The target is a ParE-like toxin domain-containing protein from a type II toxin-antitoxin system of Actinomycetota.

Target sequence: MEYQLKFHPAAAKDLFKLAKNSKALGQIIIDNHLPKIVGDPLNAGRRKKGDLSHIFGYNFNYQRVSYRILYQVENDTVRIIALGVHDVAYKKAKKRREQ

Starting nanobody, numbered sequentially along the chain: EVQLLESGGGLVQAGDSLRLSCAASGRTDDIYVMGWFRQAPGKEREFVAAIFVIVGFTYYADSVKGRFTISRDNAKNTVYLQMNSLKPEDTAIYYCAASNNFSLRKYNPLSSYNYWGQGTQVTVSS

A model of the two together, with the target as the first chain:
Amino acid sequence: MEYQLKFHPAAAKDLFKLAKNSKALGQIIIDNHLPKIVGDPLNAGRRKKGDLSHIFGYNFNYQRVSYRILYQVENDTVRIIALGVHDVAYKKAKKRREQ
Amino acid sequence: EVQLLESGGGLVQAGDSLRLSCAASGRTDDIYVMGWFRQAPGKEREFVAAIFVIVGFTYYADSVKGRFTISRDNAKNTVYLQMNSLKPEDTAIYYCAASNNFSLRKYNPLSSYNYWGQGTQVTVSS
Repeated sequence: MEYQLKFHPAAAKDLFKLAKNSKALGQIIIDNHLPKIVGDPLNAGRRKKGDLSHIFGYNFNYQRVSYRILYQVENDTVRIIALGVHDVAYKKAKKRREQ
Repeated sequence: EVQLLESGGGLVQAGDSLRLSCAASGRTDDIYVMGWFRQAPGKEREFVAAIFVIVGFTYYADSVKGRFTISRDNAKNTVYLQMNSLKPEDTAIYYCAASNNFSLRKYNPLSSYNYWGQGTQVTVSS
């Protein structure tokens, strides 16, 4: 199944900020991590529990920092709702999920 | 649902510059890559340059690196190709292309681009 990728507008800004601070980080997100999510979104990340039960979390490490990409899956669409360091991304996703 | 409109082509002398424009309209919120391809007579369409619009990362074919610059104006959904130090071998129809496929930096194949303009002719005389 081929999924479409969409960004919440604030998540696009998250990616821009990460890539501005580190071009190498931005490149691996674009080249490696986002493609893994889009290619198999139900398995690439883990479904969250509790108040974020319809959101998936995808984790990766870069230079000893843990990053998280939070996304929703609806029909054939993967919607990226937050990206950032672990705790910050979760708080962003909680706020943005209703938008 | 996305329409691409190129402009700025023409006839110039070797060593001259041209700037191509590509305006995107319609449902552009799903477009993550915009770029330029070209096709010379009797040859296959080849990659020239691309920009990943969210972060502004740019990619160039080796044959144009250092001479061509891709840029964009997010407010107008427009990308530009500044072509400097033009050579006769740059003569081609230049096509604007756009993609909703996020992995295009790793793969620059024609099949990864979903939307195409009609092309604009660039002719560089000796």

Structures and effects on binding are computed, not measured, and reflect how a structure prediction model judges each interface.

## Candidate 1: Phe102Val

Phe102Val, in the nanobody's CDR3, leaves computed binding about where it was. The phenylalanine lies against the target's Leu5, Phe7, Ile30 and Leu34, whereas valine reaches only Leu5. Since losing that packing costs so little, the large ring seems dispensable. The starting design remains the incumbent, the best so far.

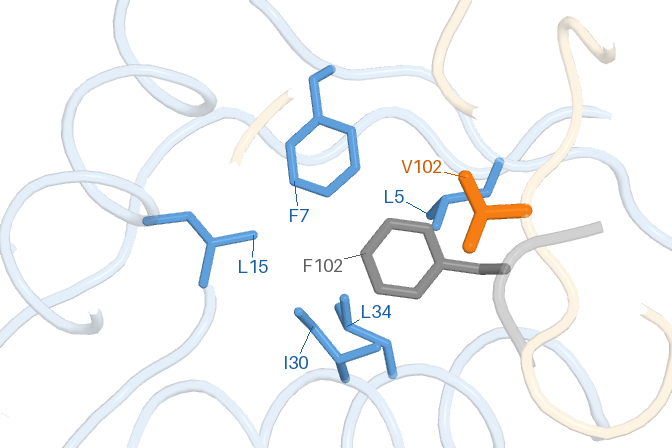
Phe102Val, with the old side chain in gray, the new one in orange, and target Leu5, Phe7, Leu15, Ile30 and Leu34 in blue. The close-ups each come from a single predicted structure, whose polar contacts are dashed; the description keeps to bonds found in a majority of the models.

## Candidate 2: Asp30Met and Phe57Arg

With Asp30Met in CDR1 and Phe57Arg in CDR2, the nanobody is predicted to bind worse. In the incumbent, Asp30 touches target Lys6, and Phe57 covers the target's helical residues Ala19, Lys23, Gly26, Gln27 and Ile30. The mutant cannot be placed reliably. Arginine may be a poor cover for that surface, especially near a lysine, but either mutation could be responsible.

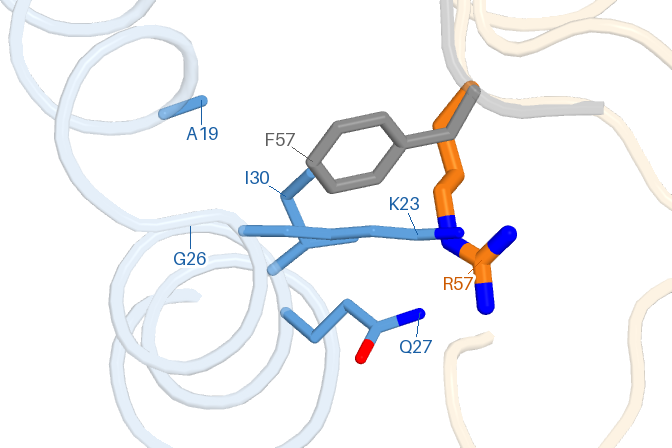
Phe57Arg, laid onto the incumbent's pose beside target Ala19, Lys23, Gly26, Gln27 and Ile30.

## Candidate 3: Tyr32Gln

Tyr32Gln in CDR1 is predicted to impair binding. The tyrosine hydrogen-bonds to the backbone of target Leu5 and Lys6 while resting against Leu5 and Phe7 on the same strand. Glutamine can also form hydrogen bonds, but probably lacks the reach and flat surface to do both jobs. Its own contacts are uncertain.

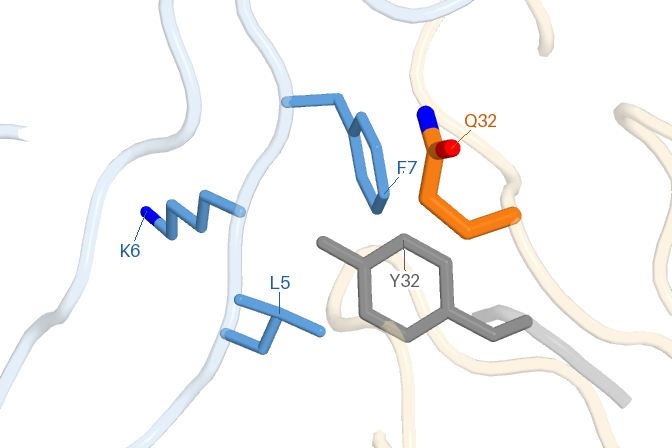
Tyr32Gln beside target Leu5, Lys6 and Phe7.

## Candidate 4: Phe102Leu and Arg105Tyr

Computed binding goes down when CDR3 takes Phe102Leu and Arg105Tyr. The first reshapes a hydrophobic contact, and the second removes the charge behind a salt bridge to target Asp31. With no dependable model of the new complex, the cost cannot be divided between them.

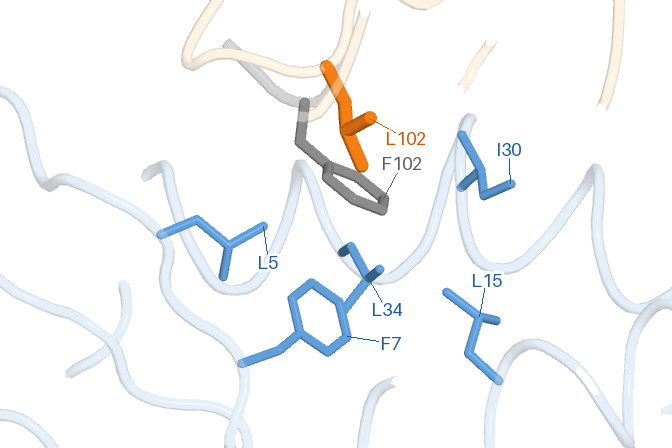
Phe102Leu, superimposed on the incumbent's pose with target Leu5, Phe7, Leu15, Ile30 and Leu34.

## Candidate 5: Ile54Phe

The CDR2 mutant Ile54Phe is predicted to bind worse. Isoleucine sits among target Phe7, Ala12 and Leu15, where strand meets helix. A rigid ring may be too bulky there despite being hydrophobic, though the mutant's placement is too uncertain to show a clash.

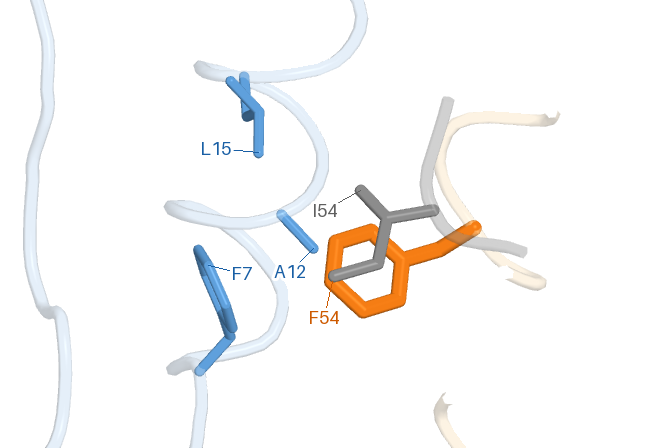
Ile54Phe among target Phe7, Ala12 and Leu15.

## Candidate 6: Ile54Val and Phe102Leu

Pairing Ile54Val with Phe102Leu lowers computed binding. Both original side chains touch the hydrophobic patch around target Phe7, and both replacements are smaller. Trimming them together may leave the patch loosely covered, but no trustworthy pose emerges and neither mutation is tested alone.

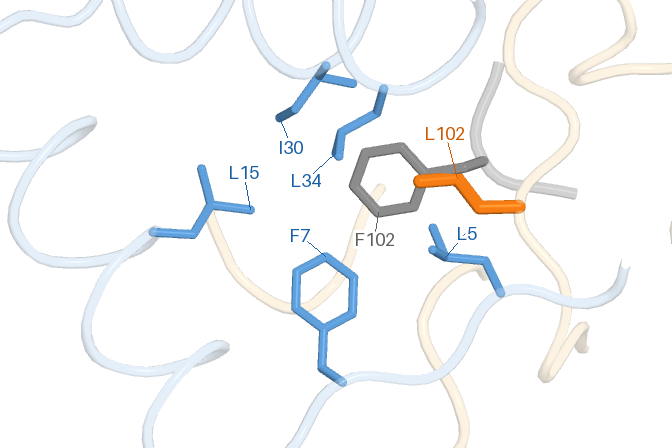
Phe102Leu near target Leu5, Phe7, Leu15, Ile30 and Leu34.

## Candidate 7: Val55Thr and Arg105Lys

Val55Thr in CDR2 and Arg105Lys in CDR3 make no appreciable difference to predicted binding. Threonine, shaped much like valine, keeps the contacts with target Leu15, Ala19 and Ile30. Lysine only grazes target Asp31, where arginine makes a salt bridge. Neither mutation is carried forward.

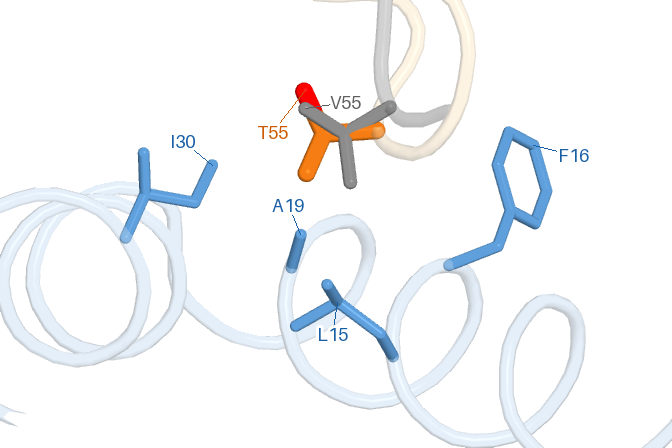
Val55Thr against target Leu15, Phe16, Ala19 and Ile30.

## Candidate 8: Phe52Gly and Phe57Trp

Together, the CDR2 mutations Phe52Gly and Phe57Trp are predicted to impair binding severely. Glycine removes the side chain resting on target Ile30 and may loosen the loop, while tryptophan needs more room on the neighbouring helical surface. Either could account for the loss, and the mutant's position on the target is unresolved.

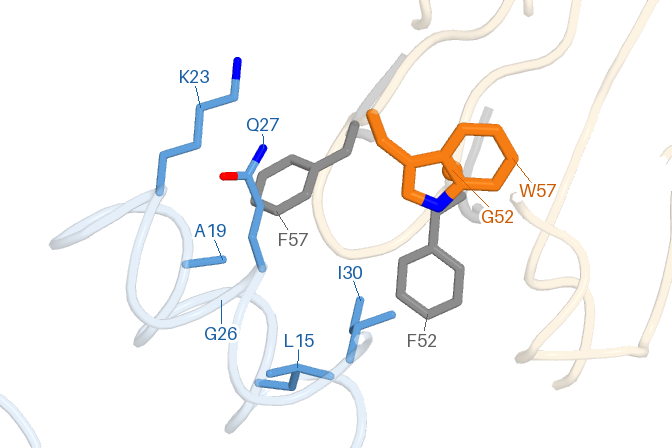
Phe52Gly and Phe57Trp with target Leu15, Ala19, Lys23, Gly26, Gln27 and Ile30.

## Candidate 9: Phe52His

With Phe52His, computed binding goes up sharply. Histidine touches target Ile30 just as phenylalanine does, and the differences appear elsewhere. Binder Asp29 gains a salt bridge to target Lys6, binder Tyr59 hydrogen-bonds to target Gln27, and binder Phe102 reaches target Pro35. Meanwhile, the binder's Ile54 and Phe102 leave target Phe7. The smaller, more polar ring plausibly lets the whole nanobody settle differently. This candidate becomes the incumbent.

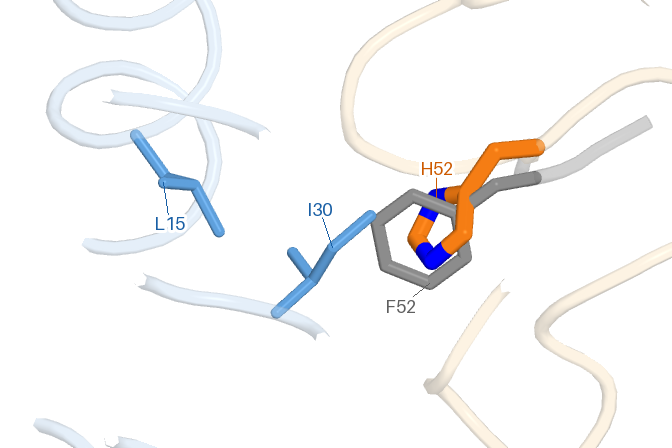
Phe52His beside target Leu15 and Ile30.

## Candidate 10: Ile54Gln

Adding Ile54Gln gives a design predicted to bind far worse. Isoleucine now contacts target Ala12 and Leu15, and glutamine trades them for Phe7. Hydrogen bonds from binder Tyr59 to target Gln27 and from the binder's Leu104 backbone to target Asp31 also disappear. A polar amide seems ill suited to this greasy recess.

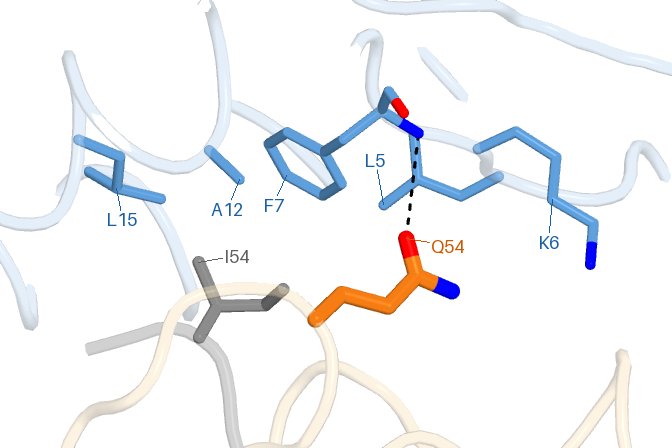
Ile54Gln among target Leu5, Lys6, Phe7, Ala12 and Leu15.

## Candidate 11: Phe102Glu and Arg105His

Computed binding falls steeply with Phe102Glu and Arg105His. In this incumbent, Phe102 lies against target Leu5, Leu34, Pro35 and Val38, while Arg105 hydrogen-bonds with target Asp31 and Asn32. The new contacts cannot be assigned with confidence. Burying a carboxylate among hydrophobic residues is a likely penalty, although the histidine may contribute.

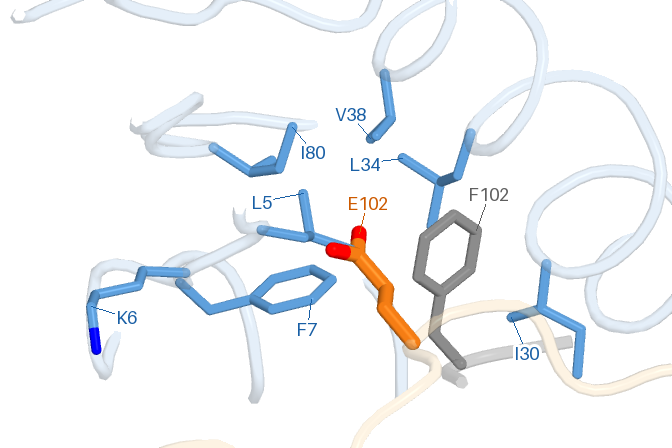
Phe102Glu, laid onto the incumbent's pose near target Leu5, Phe7, Ile30, Leu34 and Val38.

## Candidate 12: Asp30Ser and Val55Thr

Asp30Ser combined with Val55Thr is predicted to improve binding. Serine gives up the aspartate's salt bridge to target Lys6 and finds no lasting partner, while threonine keeps valine's contacts. Binder Ile54 regains target Phe7, and binder Ser103 hydrogen-bonds to the backbone of target Ile30, though CDR3 loses some contact with target Asp31.

Serine might ease crowding of negative charge beside binder Asp29, but the contacts do not clearly explain the gain or single out either mutation. Both pass into the new incumbent.

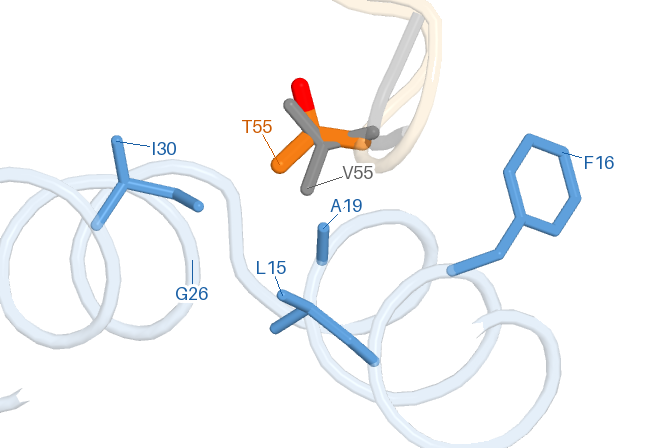
Val55Thr beside target Leu15, Phe16, Ala19, Gly26 and Ile30.

## Candidate 13: Thr55Ile

Thr55Ile sends computed binding down. Isoleucine meets the same target residues as threonine: Leu15, Ala19 and Ile30. However, binder Ile54 loses target Phe7, and binder Phe57 loses target Gly26 and Gln27, even as CDR3 gains contact with target Asp31. The extra bulk may nudge the neighbouring CDR2 residues out of place.

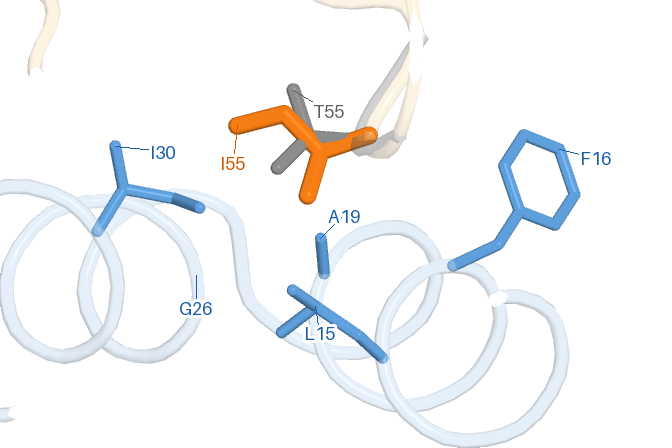
Thr55Ile against target Leu15, Phe16, Ala19, Gly26 and Ile30.

## Candidate 14: Phe102Asp

The Phe102Asp mutant is predicted to bind much worse. A short, charged side chain replaces the ring facing target Leu5, Leu34, Pro35 and Val38, and no reliable arrangement of the complex emerges. As a lone mutation, it supports the idea that this patch cannot repay the cost of stripping water from a carboxylate.

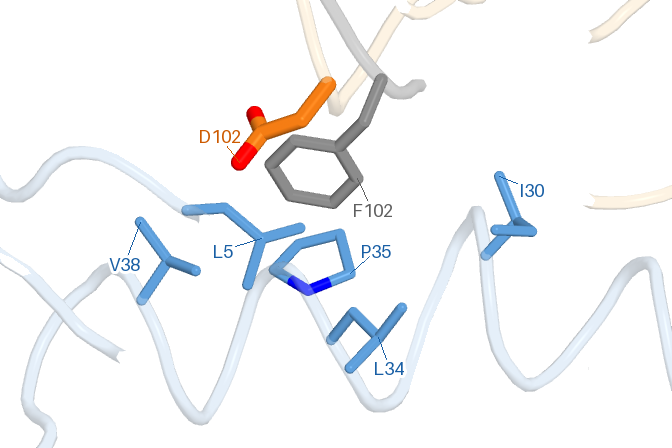
Phe102Asp, superimposed on the incumbent's pose with target Leu5, Ile30, Leu34, Pro35 and Val38.

## Candidate 15: Phe102Val

On the current incumbent, Phe102Val raises computed binding. Valine keeps target Leu5, Leu34 and Pro35 but lets go of Val38. Target Ile30 changes partners, gaining the binder's Phe57 and Leu104 while losing its Thr55 and Ser103, and the Leu104 backbone again hydrogen-bonds to target Asp31.

A compact hydrophobic residue may let CDR3 sit closer. The same mutation is neutral in the starting design, so its value apparently depends on the intervening changes. Val102 joins the incumbent.

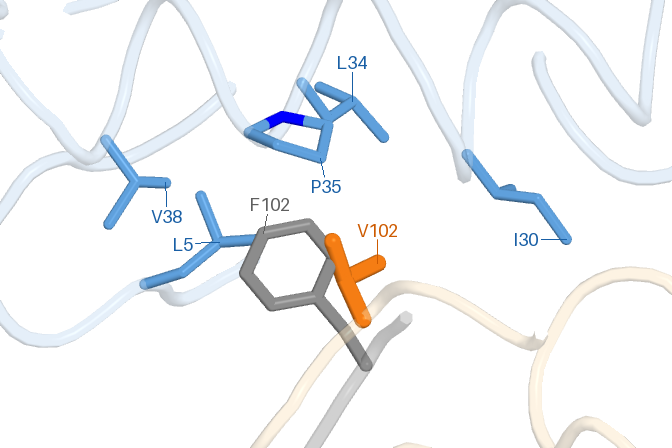
Phe102Val among target Leu5, Ile30, Leu34, Pro35 and Val38.

## Candidate 16: Tyr32Trp

Tyr32Trp is predicted to impair binding. Tryptophan spreads over target Leu5, Lys6 and Phe7 but lacks tyrosine's hydrogen bond to the Leu5 backbone, and binder Phe57 slips off target Ile30. Taken with the glutamine result, this suggests that the strand favors a ring and a well-placed hydroxyl together.

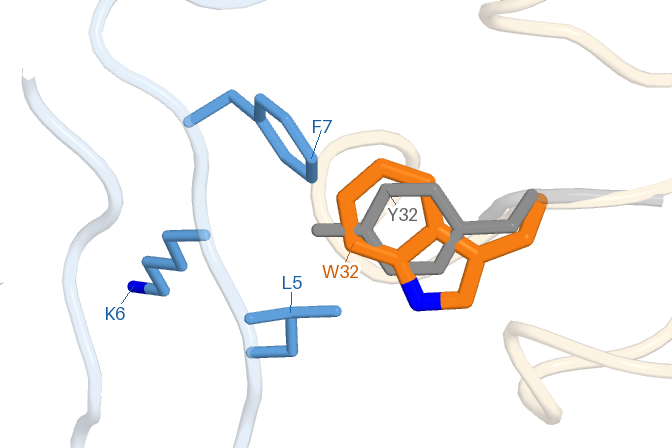
Tyr32Trp alongside target Leu5, Lys6 and Phe7.

## Candidate 17: His52Arg and Leu104Phe

With His52Arg in CDR2 and Leu104Phe in CDR3, computed binding drops a long way. Both original residues lean on target Ile30, and the Leu104 backbone bonds to target Asp31. Larger side chains, one of them charged, may overcrowd this spot, but the pose is too doubtful to tell which matters more.

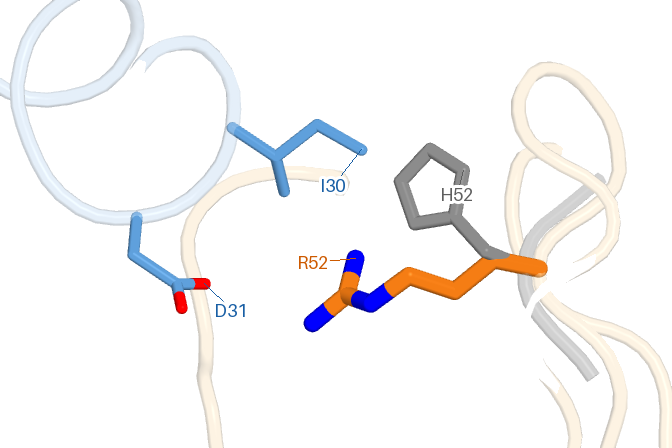
His52Arg near target Ile30 and Asp31.

## Candidate 18: His52Tyr

The nanobody carrying His52Tyr is predicted to bind far worse. Tyrosine still touches target Ile30, but the backbones of binder Leu104 and Arg105 lose their hydrogen bonds to target Asp31. Phenylalanine also fares much worse than histidine here, so a larger ring may keep the adjacent CDR3 from seating well.

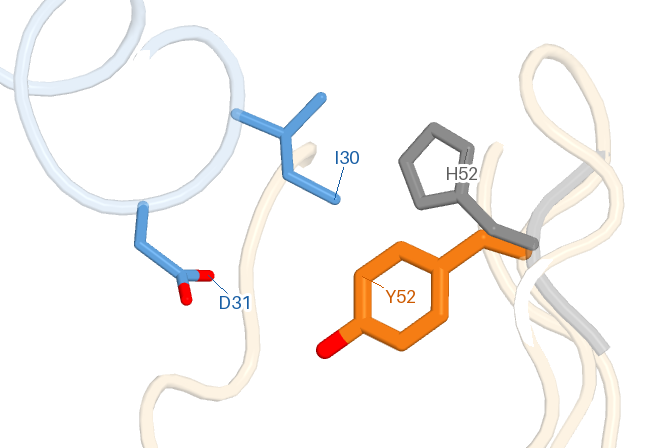
His52Tyr beside target Ile30 and Asp31.

## Candidate 19: Arg105Lys

Predicted binding is essentially unchanged by Arg105Lys. Lysine reproduces arginine's contact with target Asp31 and its hydrogen bonds to Asp31 and Asn32. The bond to Asp31 uses the binder's backbone, which may explain why the swap is tolerated. The incumbent keeps its arginine.

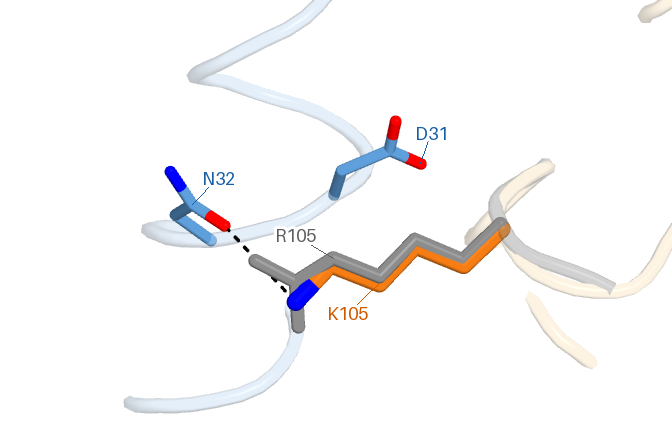
Arg105Lys next to target Asp31 and Asn32.

## What the target wants

The best design is candidate 15, which carries Asp30Ser, Phe52His, Val55Thr and Phe102Val. It is predicted to bind far better than the starting nanobody, and its interface is modelled with confidence.

Final sequence: EVQLLESGGGLVQAGDSLRLSCAASGRTDSIYVMGWFRQAPGKEREFVAAIHVITGFTYYADSVKGRFTISRDNAKNTVYLQMNSLKPEDTAIYYCAASNNVSLRKYNPLSSYNYWGQGTQVTVSS

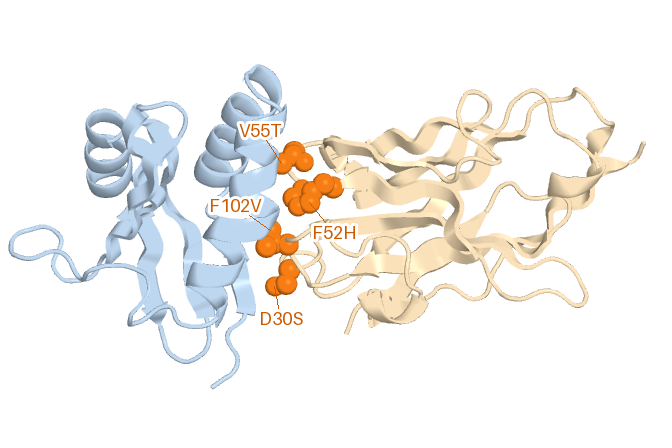
The final complex, with the target in pale blue, the nanobody in pale orange and side chains that differ from the start as orange spheres.

The predictions favor closely fitted, modestly sized side chains over the hydrophobic surface formed by the target's strand and helices. The clearest preference is for histidine at binder position 52, against target Ile30. Position 54 does best with isoleucine, among target Phe7, Ala12 and Leu15. Position 55 suits a small branched residue such as threonine, and position 102 a hydrophobic one, with valine preferred once the other mutations are present.

Around that core, the favored design keeps Tyr32 on the target strand and Phe57 across the helical surface, although Phe57 is never mutated alone. Its polar contacts pair binder Asp29 with target Lys6, binder Tyr59 with target Gln27, and binder residues 103 to 105 with target Asp31 and Asn32. Arginine and lysine serve about equally at 105, and binder position 30 need not be acidic.

The predictions argue against an acid at binder position 102, glutamine or phenylalanine at 54, larger rings at 52, added bulk at 55, and giving up the tyrosine at 32. Because a mutation can keep its own contacts while disturbing those of another loop, they favor side chains that let CDR2 and CDR3 sit on the target together.